The starting design was a nanobody against a phage-related protein from Pseudomonas, seated across the target's helices and a neighbouring strand. All structures and outcomes here were computed, not measured.

Target: MSHDENRKTRTRFIAKEIVFCPGAEKELKALPEAHQISFMHNLNLVANGMDPTLGIDHLESAGAGVIELKINGKPAFRCIYYNKLPGKVVVVHATPKTTNGSDPKILKLVKLRLKAYLSKP

Starting nanobody: ELQLVESGGGLVQAGGSLTVSCAASGFTKRLAVYGWSRQAPGKERELVAGILGDDITAYADTVKGRFTISRDNAKNTLYLQMNSLKPEDTAMYYCARSDSFSGVRLEKYDYWGQGTQVTVSG

The two are predicted to dock like this:
Amino acid sequence: MSHDENRKTRTRFIAKEIVFCPGAEKELKALPEAHQISFMHNLNLVANGMDPTLGIDHLESAGAGVIELKINGKPAFRCIYYNKLPGKVVVVHATPKTTNGSDPKILKLVKLRLKAYLSKP
Amino acid sequence: ELQLVESGGGLVQAGGSLTVSCAASGFTKRLAVYGWSRQAPGKERELVAGILGDDITAYADTVKGRFTISRDNAKNTLYLQMNSLKPEDTAMYYCARSDSFSGVRLEKYDYWGQGTQVTVSG
């Protein structure tokens, strides 16, 4: 096996900056601490160009590069980020989720926040 | 009140290693970003490394693979292990804390130490 497994353990390399849409950091900090850590760990992997270890969905109706990290459970939890801005991983929303499948309230908020974030100069 | 005190700086030859430490006292938080920045003469202060929790780390490109940030929660002490040192690493090194999880941006740091000087000769 090559050096790829050594790269997996070298989480010290950061390629992108993790930033938050207004409101998103407060939402993430309102979650249980274990989930804050898990989401931030996965966002750090993404910022280093690595695949997340959590399950994901692509939220294609919100645009290319909008990805949902998933923590299963009762309730389940979601963290949505945008990964098409150069040099940045933009955390858009974090929330408990009680619905199965697509949640239109989550999708609407993500679209609104991302549009606002990307429209600033 | 949080206090951050750096130590362990000194003179070291190029190619050498040095560890700087930061003792945190007063109000400390497990889930905050602690970090190291540096300022070389005539240069703007720059972030070097940050850590959230035990192992969620970020590094500046200029130090990747050479520097390791770590934290001893029992001692409330932050470390920066610096290997393969270059003259360009000469700077005052500052310990800091950010309450924002985005702690890779200098303006997010609200608490700062006084610094410890690292000088790399050669």
């Amino acid at each position: 096996m090559s050096h790829d497994e050594n790269r997996k353990t070298r989480t010290r390399f950061i390629a992108k900056e993790i930033v938050f849409c207004p409101g998103a950091e407060k939402e993430l900090k309102a979650l249980p601490e274990a989930h804050q850590i898990s989401f931030m760990h996965n966002l750090n992997l993404v910022a280093n160009g690595m695949d997340p270890t959590l399950g994901i969905d692509h939220l294609e109706s919100a645009g290319a590069g909008v990805i949902e990290l998933k923590i299963n459970g009762k309730p389940a939890f979601r963290c949505i980020y945008y990964n098409k801005l150069p040099g940045k991983v933009v955390v858009v929303h974090a929330t408990p989720k009680t619905t199965n499948g697509s949640d239109p309230k989550i999708l609407k908020l993500v679209k609104l926040r991302l549009k606002a974030y990307l429209s600033k100069p | 009140e949080l206090q951050l005190v750096e130590s362990g700086g000194g003179l070291v030859q190029a190619g050498g290693s040095l560890t700087v430490s930061c003792a945190a006292s007063g109000f400390t938080k497990r889930l905050a970003v602690y970090g190291w920045s540096r300022q070389a003469p005539g240069k703007e202060r720059e972030l070097v490394a940050g850590i959230l929790g035990d192992d969620i780390t970020a590094y500046a490109d200029t130090v990747k693979g050479r520097f390791t940030i770590s934290r001893d929660n029992a001692k409330n002490t932050l470390y920066l292990q610096m290997n393969s040192l270059k003259p360009e690493d000469t700077a005052m090194y500052y310990c800091a804390r950010s309450d924002s999880f985005s702690g890779v941006r200098l303006e997010k740091y609200d608490y700062w130490g006084q610094g410890t000087q690292v000088t790399v000769s050669g």

Numbering runs sequentially along each chain, without an antibody scheme. In the binder's CDR3, Phe101 nestled among target Phe20, Leu28, Lys29 and Met40, while its neighbours made polar contacts with target Glu17, Ile18, Glu25 and Lys29. CDR1 rested against target Glu33 and Ile37, and CDR2 covered Met40, His41 and Asn44.

## Mutant 1

L31K/I56T/S100N replaced a leucine lying on target Glu33 and Ile37, an isoleucine on Met40, His41 and Asn44, and a serine hydrogen-bonded to Glu25. The mutant was predicted to bind much more weakly than the start and could not be placed reliably. Losing hydrophobic surface in two loops may have contributed.

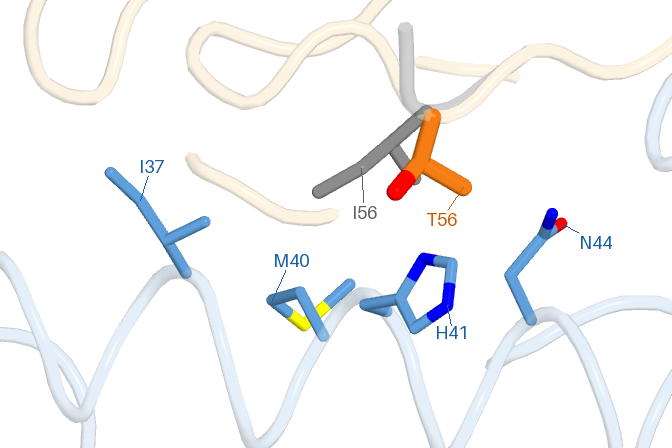
I56T overlaid on the earlier pose, with the old side chain gray, the new one orange, and target Ile37, Met40, His41 and Asn44 blue. Dashes in these pictures mark polar contacts in a single prediction; the text counts only contacts that most of the models share.

## Mutant 2

I56S/T57V/A58M altered CDR2, where Ile56 covered the target's Met40 patch, Thr57 grazed target Asn44 and Ala58 had no lasting contact. Predicted affinity was far lower than for the start. No dependable pose emerged, perhaps because serine was too small and polar to stand in for isoleucine.

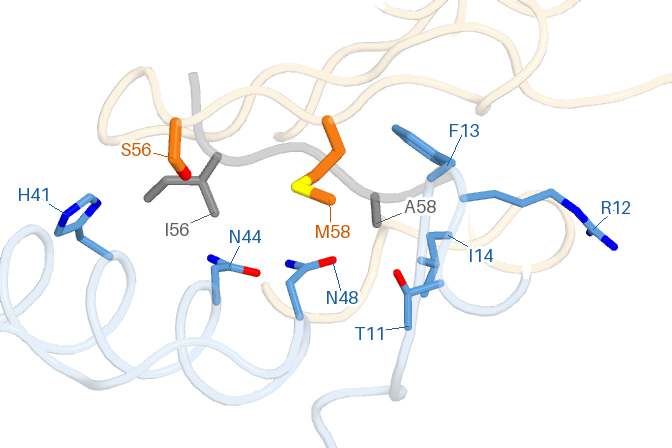
I56S/A58M with target Thr11, Arg12, Phe13, Ile14, His41, Asn44 and Asn48.

## Mutant 3

R30N/D99Y removed an arginine brushing target Glu33 and an aspartate with a backbone hydrogen bond to target Lys29. The pair was expected to hurt the starting design badly. The pose was uncertain, but both old residues had faced opposite charges, so lost electrostatic attraction is plausible.

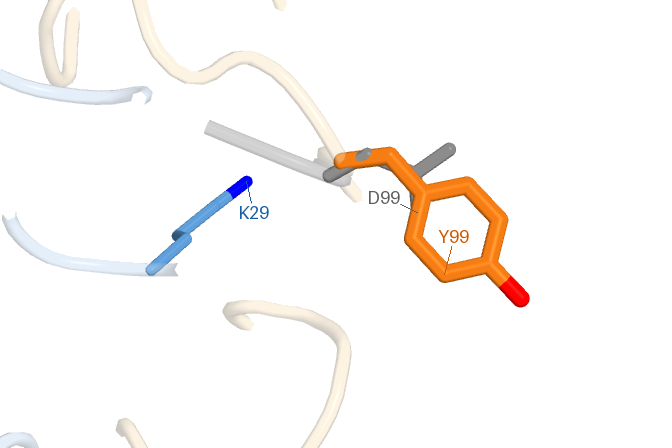
D99Y overlaid on the earlier pose, with target Lys29.

## Mutant 4

T57E/F101Q changed the threonine beside target Asn44 and the phenylalanine among target Phe20, Leu28, Lys29 and Met40. By the model, this mutant was much less likely to bind than the start. It found no clear seat, and polar glutamine was probably a poor match for that largely hydrophobic pocket.

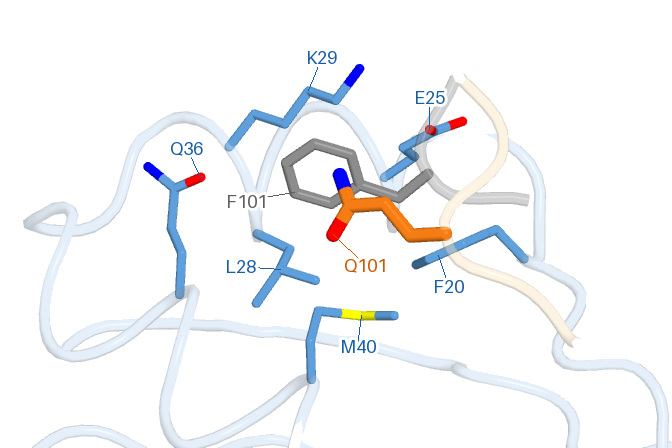
F101Q with target Phe20, Glu25, Leu28, Lys29, Gln36 and Met40.

## Mutant 5

L31R/T57S exchanged the leucine on target Glu33 and Ile37 and trimmed the threonine near target Asn44. It was predicted to destabilize the starting complex greatly, leaving the pose unresolved. Arginine could in principle pair with Glu33, but compact hydrophobic contact with Ile37 may have mattered more.

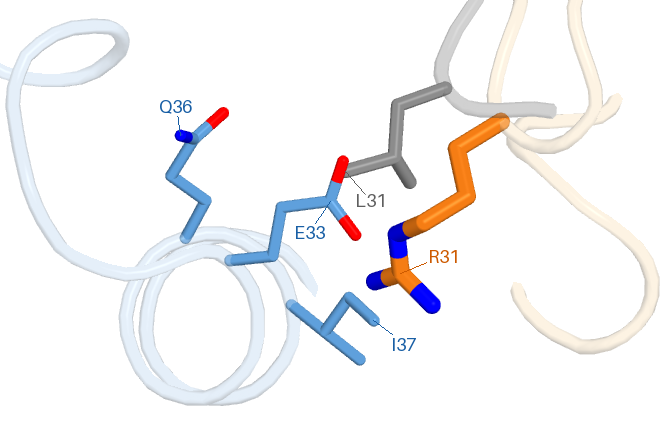
L31R overlaid on the earlier pose, with target Glu33, Gln36 and Ile37.

## Mutant 6

In D55P/V104R/R105N, the old aspartate had no regular partner, while Val104 and Arg105 leaned on target Glu17, the latter forming a salt bridge. Predicted affinity fell far below that of the start. With no trustworthy pose, the cause remained open: proline may have strained CDR2, or arginine may have been too bulky at position 104.

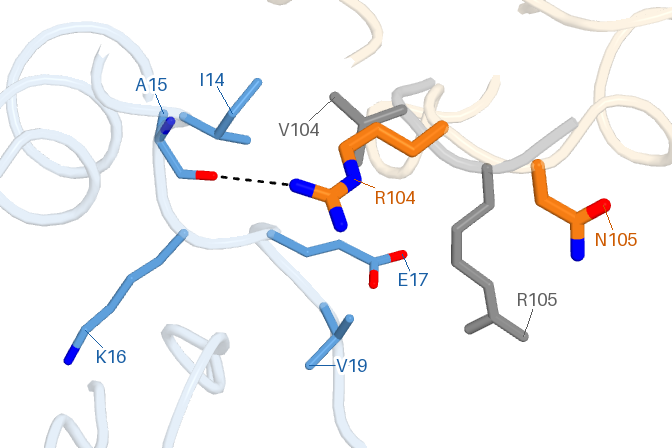
V104R/R105N with target Ile14, Ala15, Lys16, Glu17 and Val19.

## Mutant 7

D55S/F101L/R105N replaced the same aspartate, the ring in the target's Phe20 pocket and the arginine paired with target Glu17. Binding was predicted to be much weaker, so the start remained the running best. The mutant could not be positioned with confidence. Leucine, though hydrophobic, may have filled the pocket less well than phenylalanine.

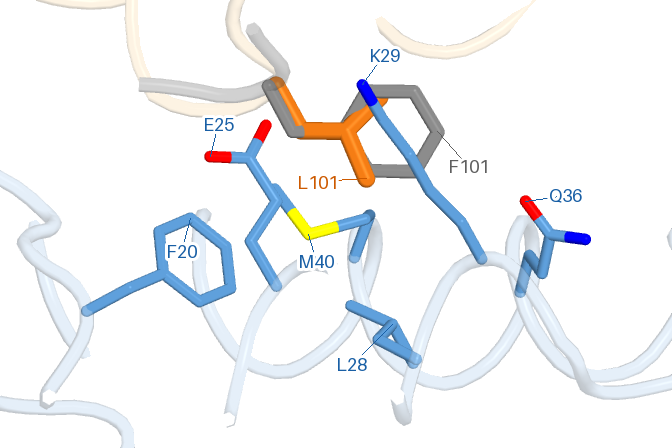
F101L with target Phe20, Glu25, Leu28, Lys29, Gln36 and Met40.

## Mutant 8

L31V/S102E/V104T changed the leucine on target Glu33 and Ile37, a serine that touched Phe20 and hydrogen-bonded to the Ile18 backbone, and the valine on Glu17. The mutant was predicted to bind far more tightly than the start and became the running best.

The pose shifted. Binder Val31 kept leucine's partners, and Thr104 only skimmed target Glu17. Binder Glu102 lay along target Val19 and Phe20 and hydrogen-bonded to the Phe20 backbone. A better fit to this strand may have outweighed repulsion from nearby target Glu25, though no replacement was tested alone.

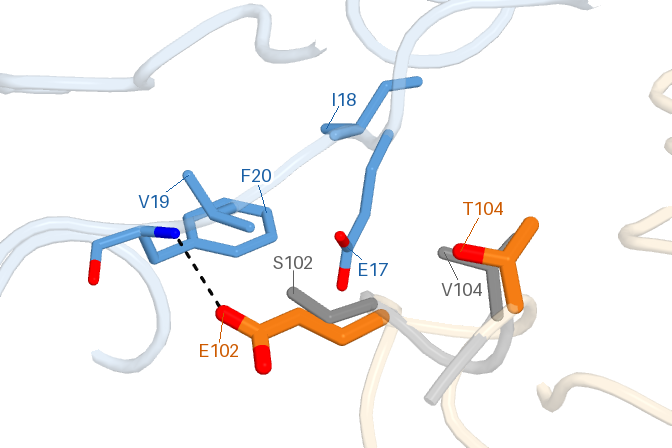
S102E/V104T with target Glu17, Ile18, Val19 and Phe20.

## Mutant 9

I56V/G103F shortened the isoleucine on target Met40, His41 and Asn44 and replaced a glycine that lacked steady contacts. The pair was expected to help relative to mutant 8 and was carried forward. Binder Val56 held the same patch, Phe103 lightly touched target Ile18, Met40 and Asn44, and binder Thr57 gained a backbone hydrogen bond to Asn44. Either replacement could have helped CDR2 settle against the helix.

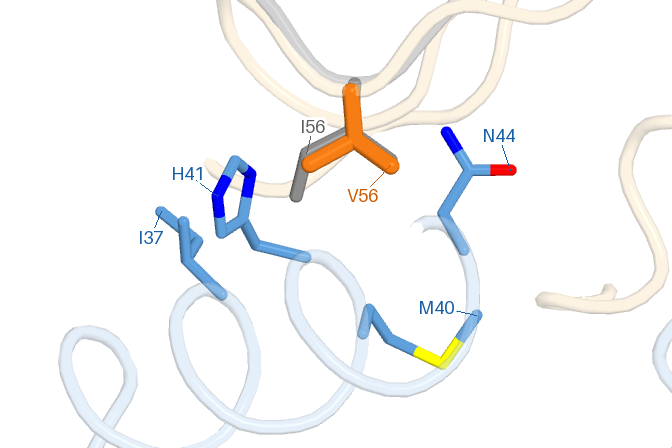
I56V with target Ile37, Met40, His41 and Asn44.

## Mutant 10

R30K/V56Y/E102Y altered the arginine near target Glu33, the valine on the Met40 patch and the glutamate along Val19 and Phe20. Predicted affinity was much lower than for mutant 9.

Binder Lys30 and Tyr102 largely kept the old contacts, but in a shifted pose Tyr56 met target Ile18 and Asn44, leaving Met40 and His41. Binder Thr57 lost its hydrogen bond, although Arg105 gained a salt bridge to target Glu17. Tyrosine may have been too large for position 56.

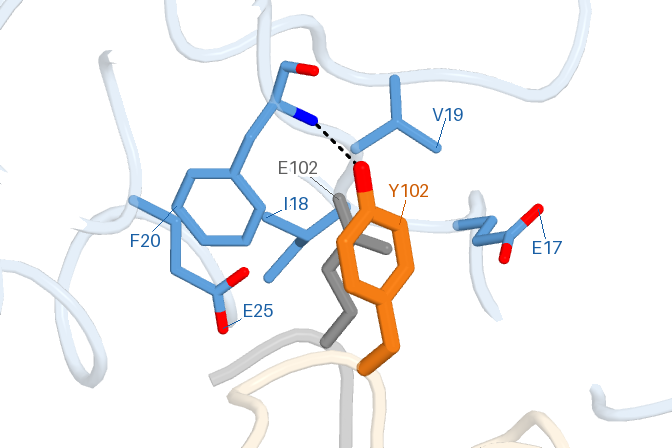
E102Y with target Glu17, Ile18, Val19, Phe20 and Glu25.

## Mutant 11

Y59W/S100Y/L106F enlarged a tyrosine grazing target Phe13 and Ile14, the serine bonded to target Glu25, and a leucine outside the interface. This was predicted to destabilize the running best's complex severely. Binder Tyr100 lay against Glu25 without the hydrogen bond, and Val56 lost target Met40, suggesting that the added bulk disturbed the fit.

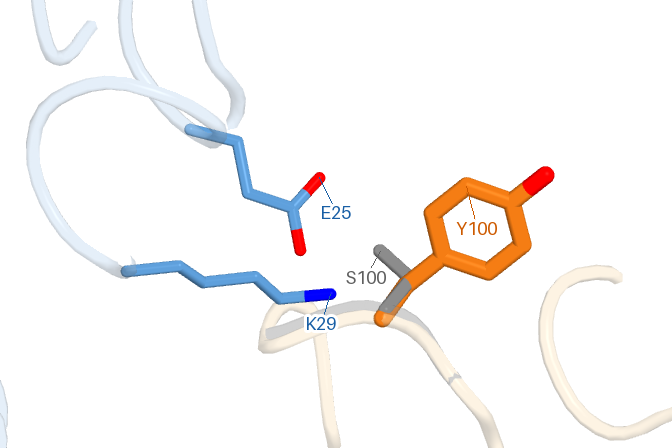
S100Y with target Glu25 and Lys29.

## Mutant 12

F103I/T104N replaced the ring skimming target Ile18, Met40 and Asn44, and a threonine that by now rested on target Phe13. The model rated binding far less likely than for mutant 9.

Binder Ile103 made no lasting contact, while Asn104 met target Glu17 and hydrogen-bonded to the Lys16 backbone. Binder Ala58, Asp61 and Lys64 lost contacts with target Phe13, Arg12 and Ile14, respectively. Releasing that target loop probably cost more than the new bond returned.

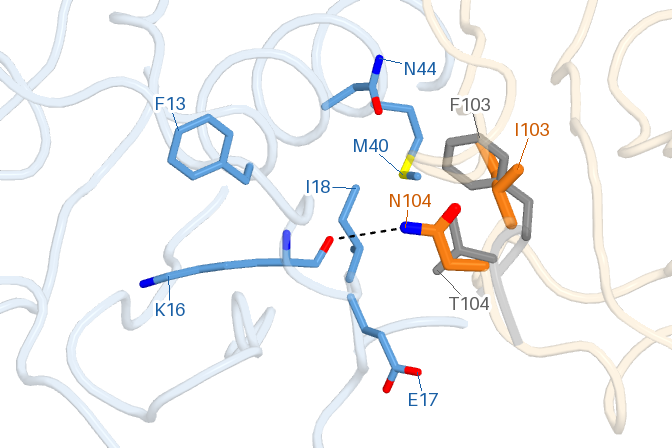
F103I/T104N with target Phe13, Lys16, Glu17, Ile18, Met40 and Asn44.

## Mutant 13

A58M/Y59W changed an alanine now sitting against target Phe13 and the tyrosine beside Phe13 and Ile14. It was expected to hurt the running best greatly. The binder shifted, neither new residue held the target, and binder Leu47 lost Phe13 while Val56 lost target Met40 and Asn44. Despite new helix contacts elsewhere, this suggested little room for bulk beside the loop.

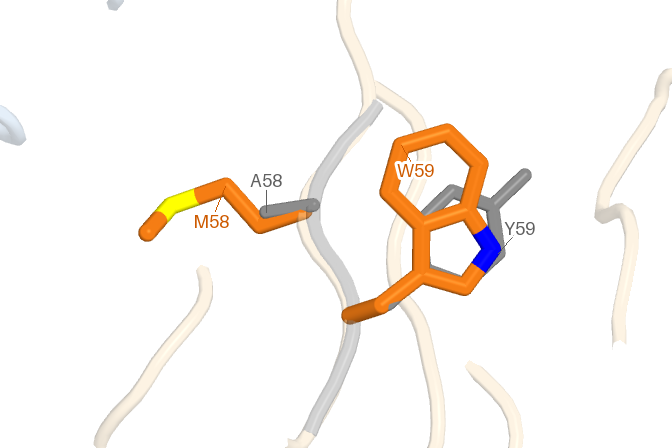
A58M/Y59W, with the old binder overlaid on the new pose and no target residue near enough to draw.

## Mutant 14

Y59F/S100R revisited the tyrosine near target Phe13 and Ile14 and the serine bonded to target Glu25. The mutant was predicted to bind far more weakly than mutant 9. Binder Phe59 formed backbone hydrogen bonds with target Thr11 and Phe13, but binder Asp61 lost its bond to Arg12. Binder Arg100 touched Glu25 without hydrogen bonding, so opposite charge apparently could not substitute for serine's fit.

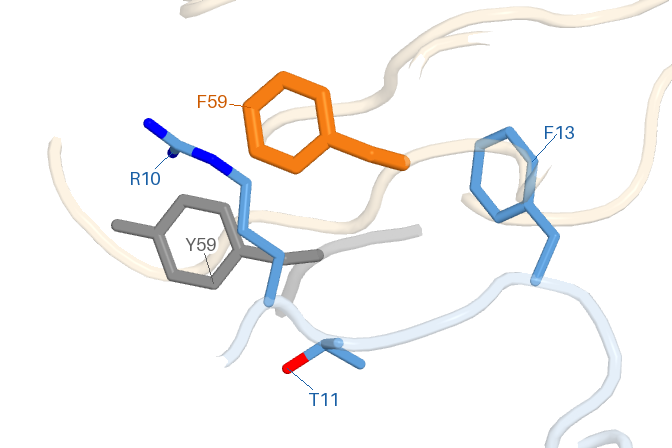
Y59F with target Arg10, Thr11 and Phe13.

## Mutant 15

K29S/L52I/R105N replaced a binder lysine with no steady partner, the leucine on target Met40 and the arginine resting on target Glu17. Predicted affinity was higher than for mutant 9, and the replacements were kept. Binder Ser29 hydrogen-bonded to target Glu33, Ile52 stayed on Met40, and Asn105 only brushed Glu17. Binder Val31 also reached target Gln36, so better seating of CDR1 may explain the gain.

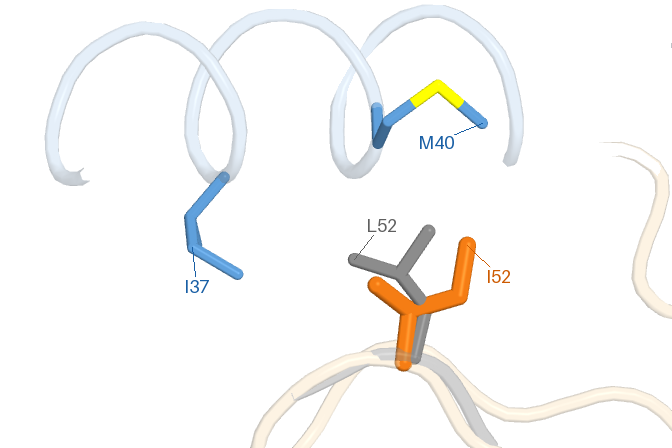
L52I with target Ile37 and Met40.

## The final design

Mutant 15 was the best overall, combining the replacements of mutants 8, 9 and 15. Its interface was modelled with confidence, and its predicted affinity was far higher than the start's.

Final nanobody: ELQLVESGGGLVQAGGSLTVSCAASGFTSRVAVYGWSRQAPGKERELVAGIIGDDVTAYADTVKGRFTISRDNAKNTLYLQMNSLKPEDTAMYYCARSDSFEFTNLEKYDYWGQGTQVTVSG

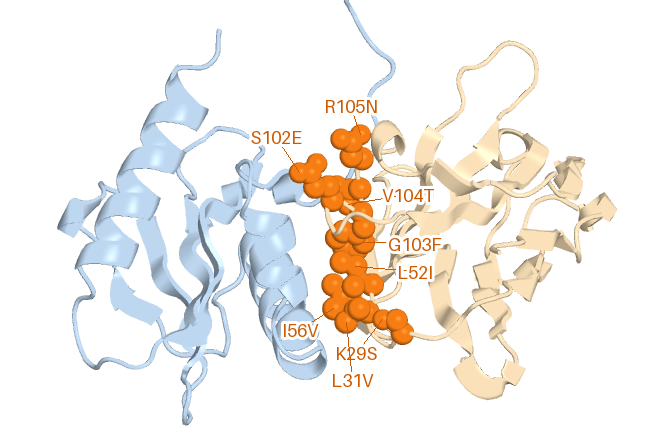
The final complex, with the target pale blue, the binder pale orange and side chains differing from the start as orange spheres.

## What this target wants

Because replacements always came in groups, preferences at single positions are inferences. The predictions favored binder Phe101 in the pocket around target Phe20 and Leu28, flanked by a small hydrogen-bonding Ser100 for target Glu25 and by Glu102 along the strand. Against the helix from target Glu33 to Asn44, they favored compact aliphatic side chains at binder positions 31, 52 and 56, with serine at 29. Small residues at 58 and 104, together with framework Leu47, Ala60, Asp61 and Lys64, held the target's Arg12 to Ile14 loop. A salt bridge to target Glu17 appeared dispensable.

The predictions disfavored mutants that lost Phe101, put long positive side chains at 31, made 56 polar or aromatic, or added bulk at 58 or 100.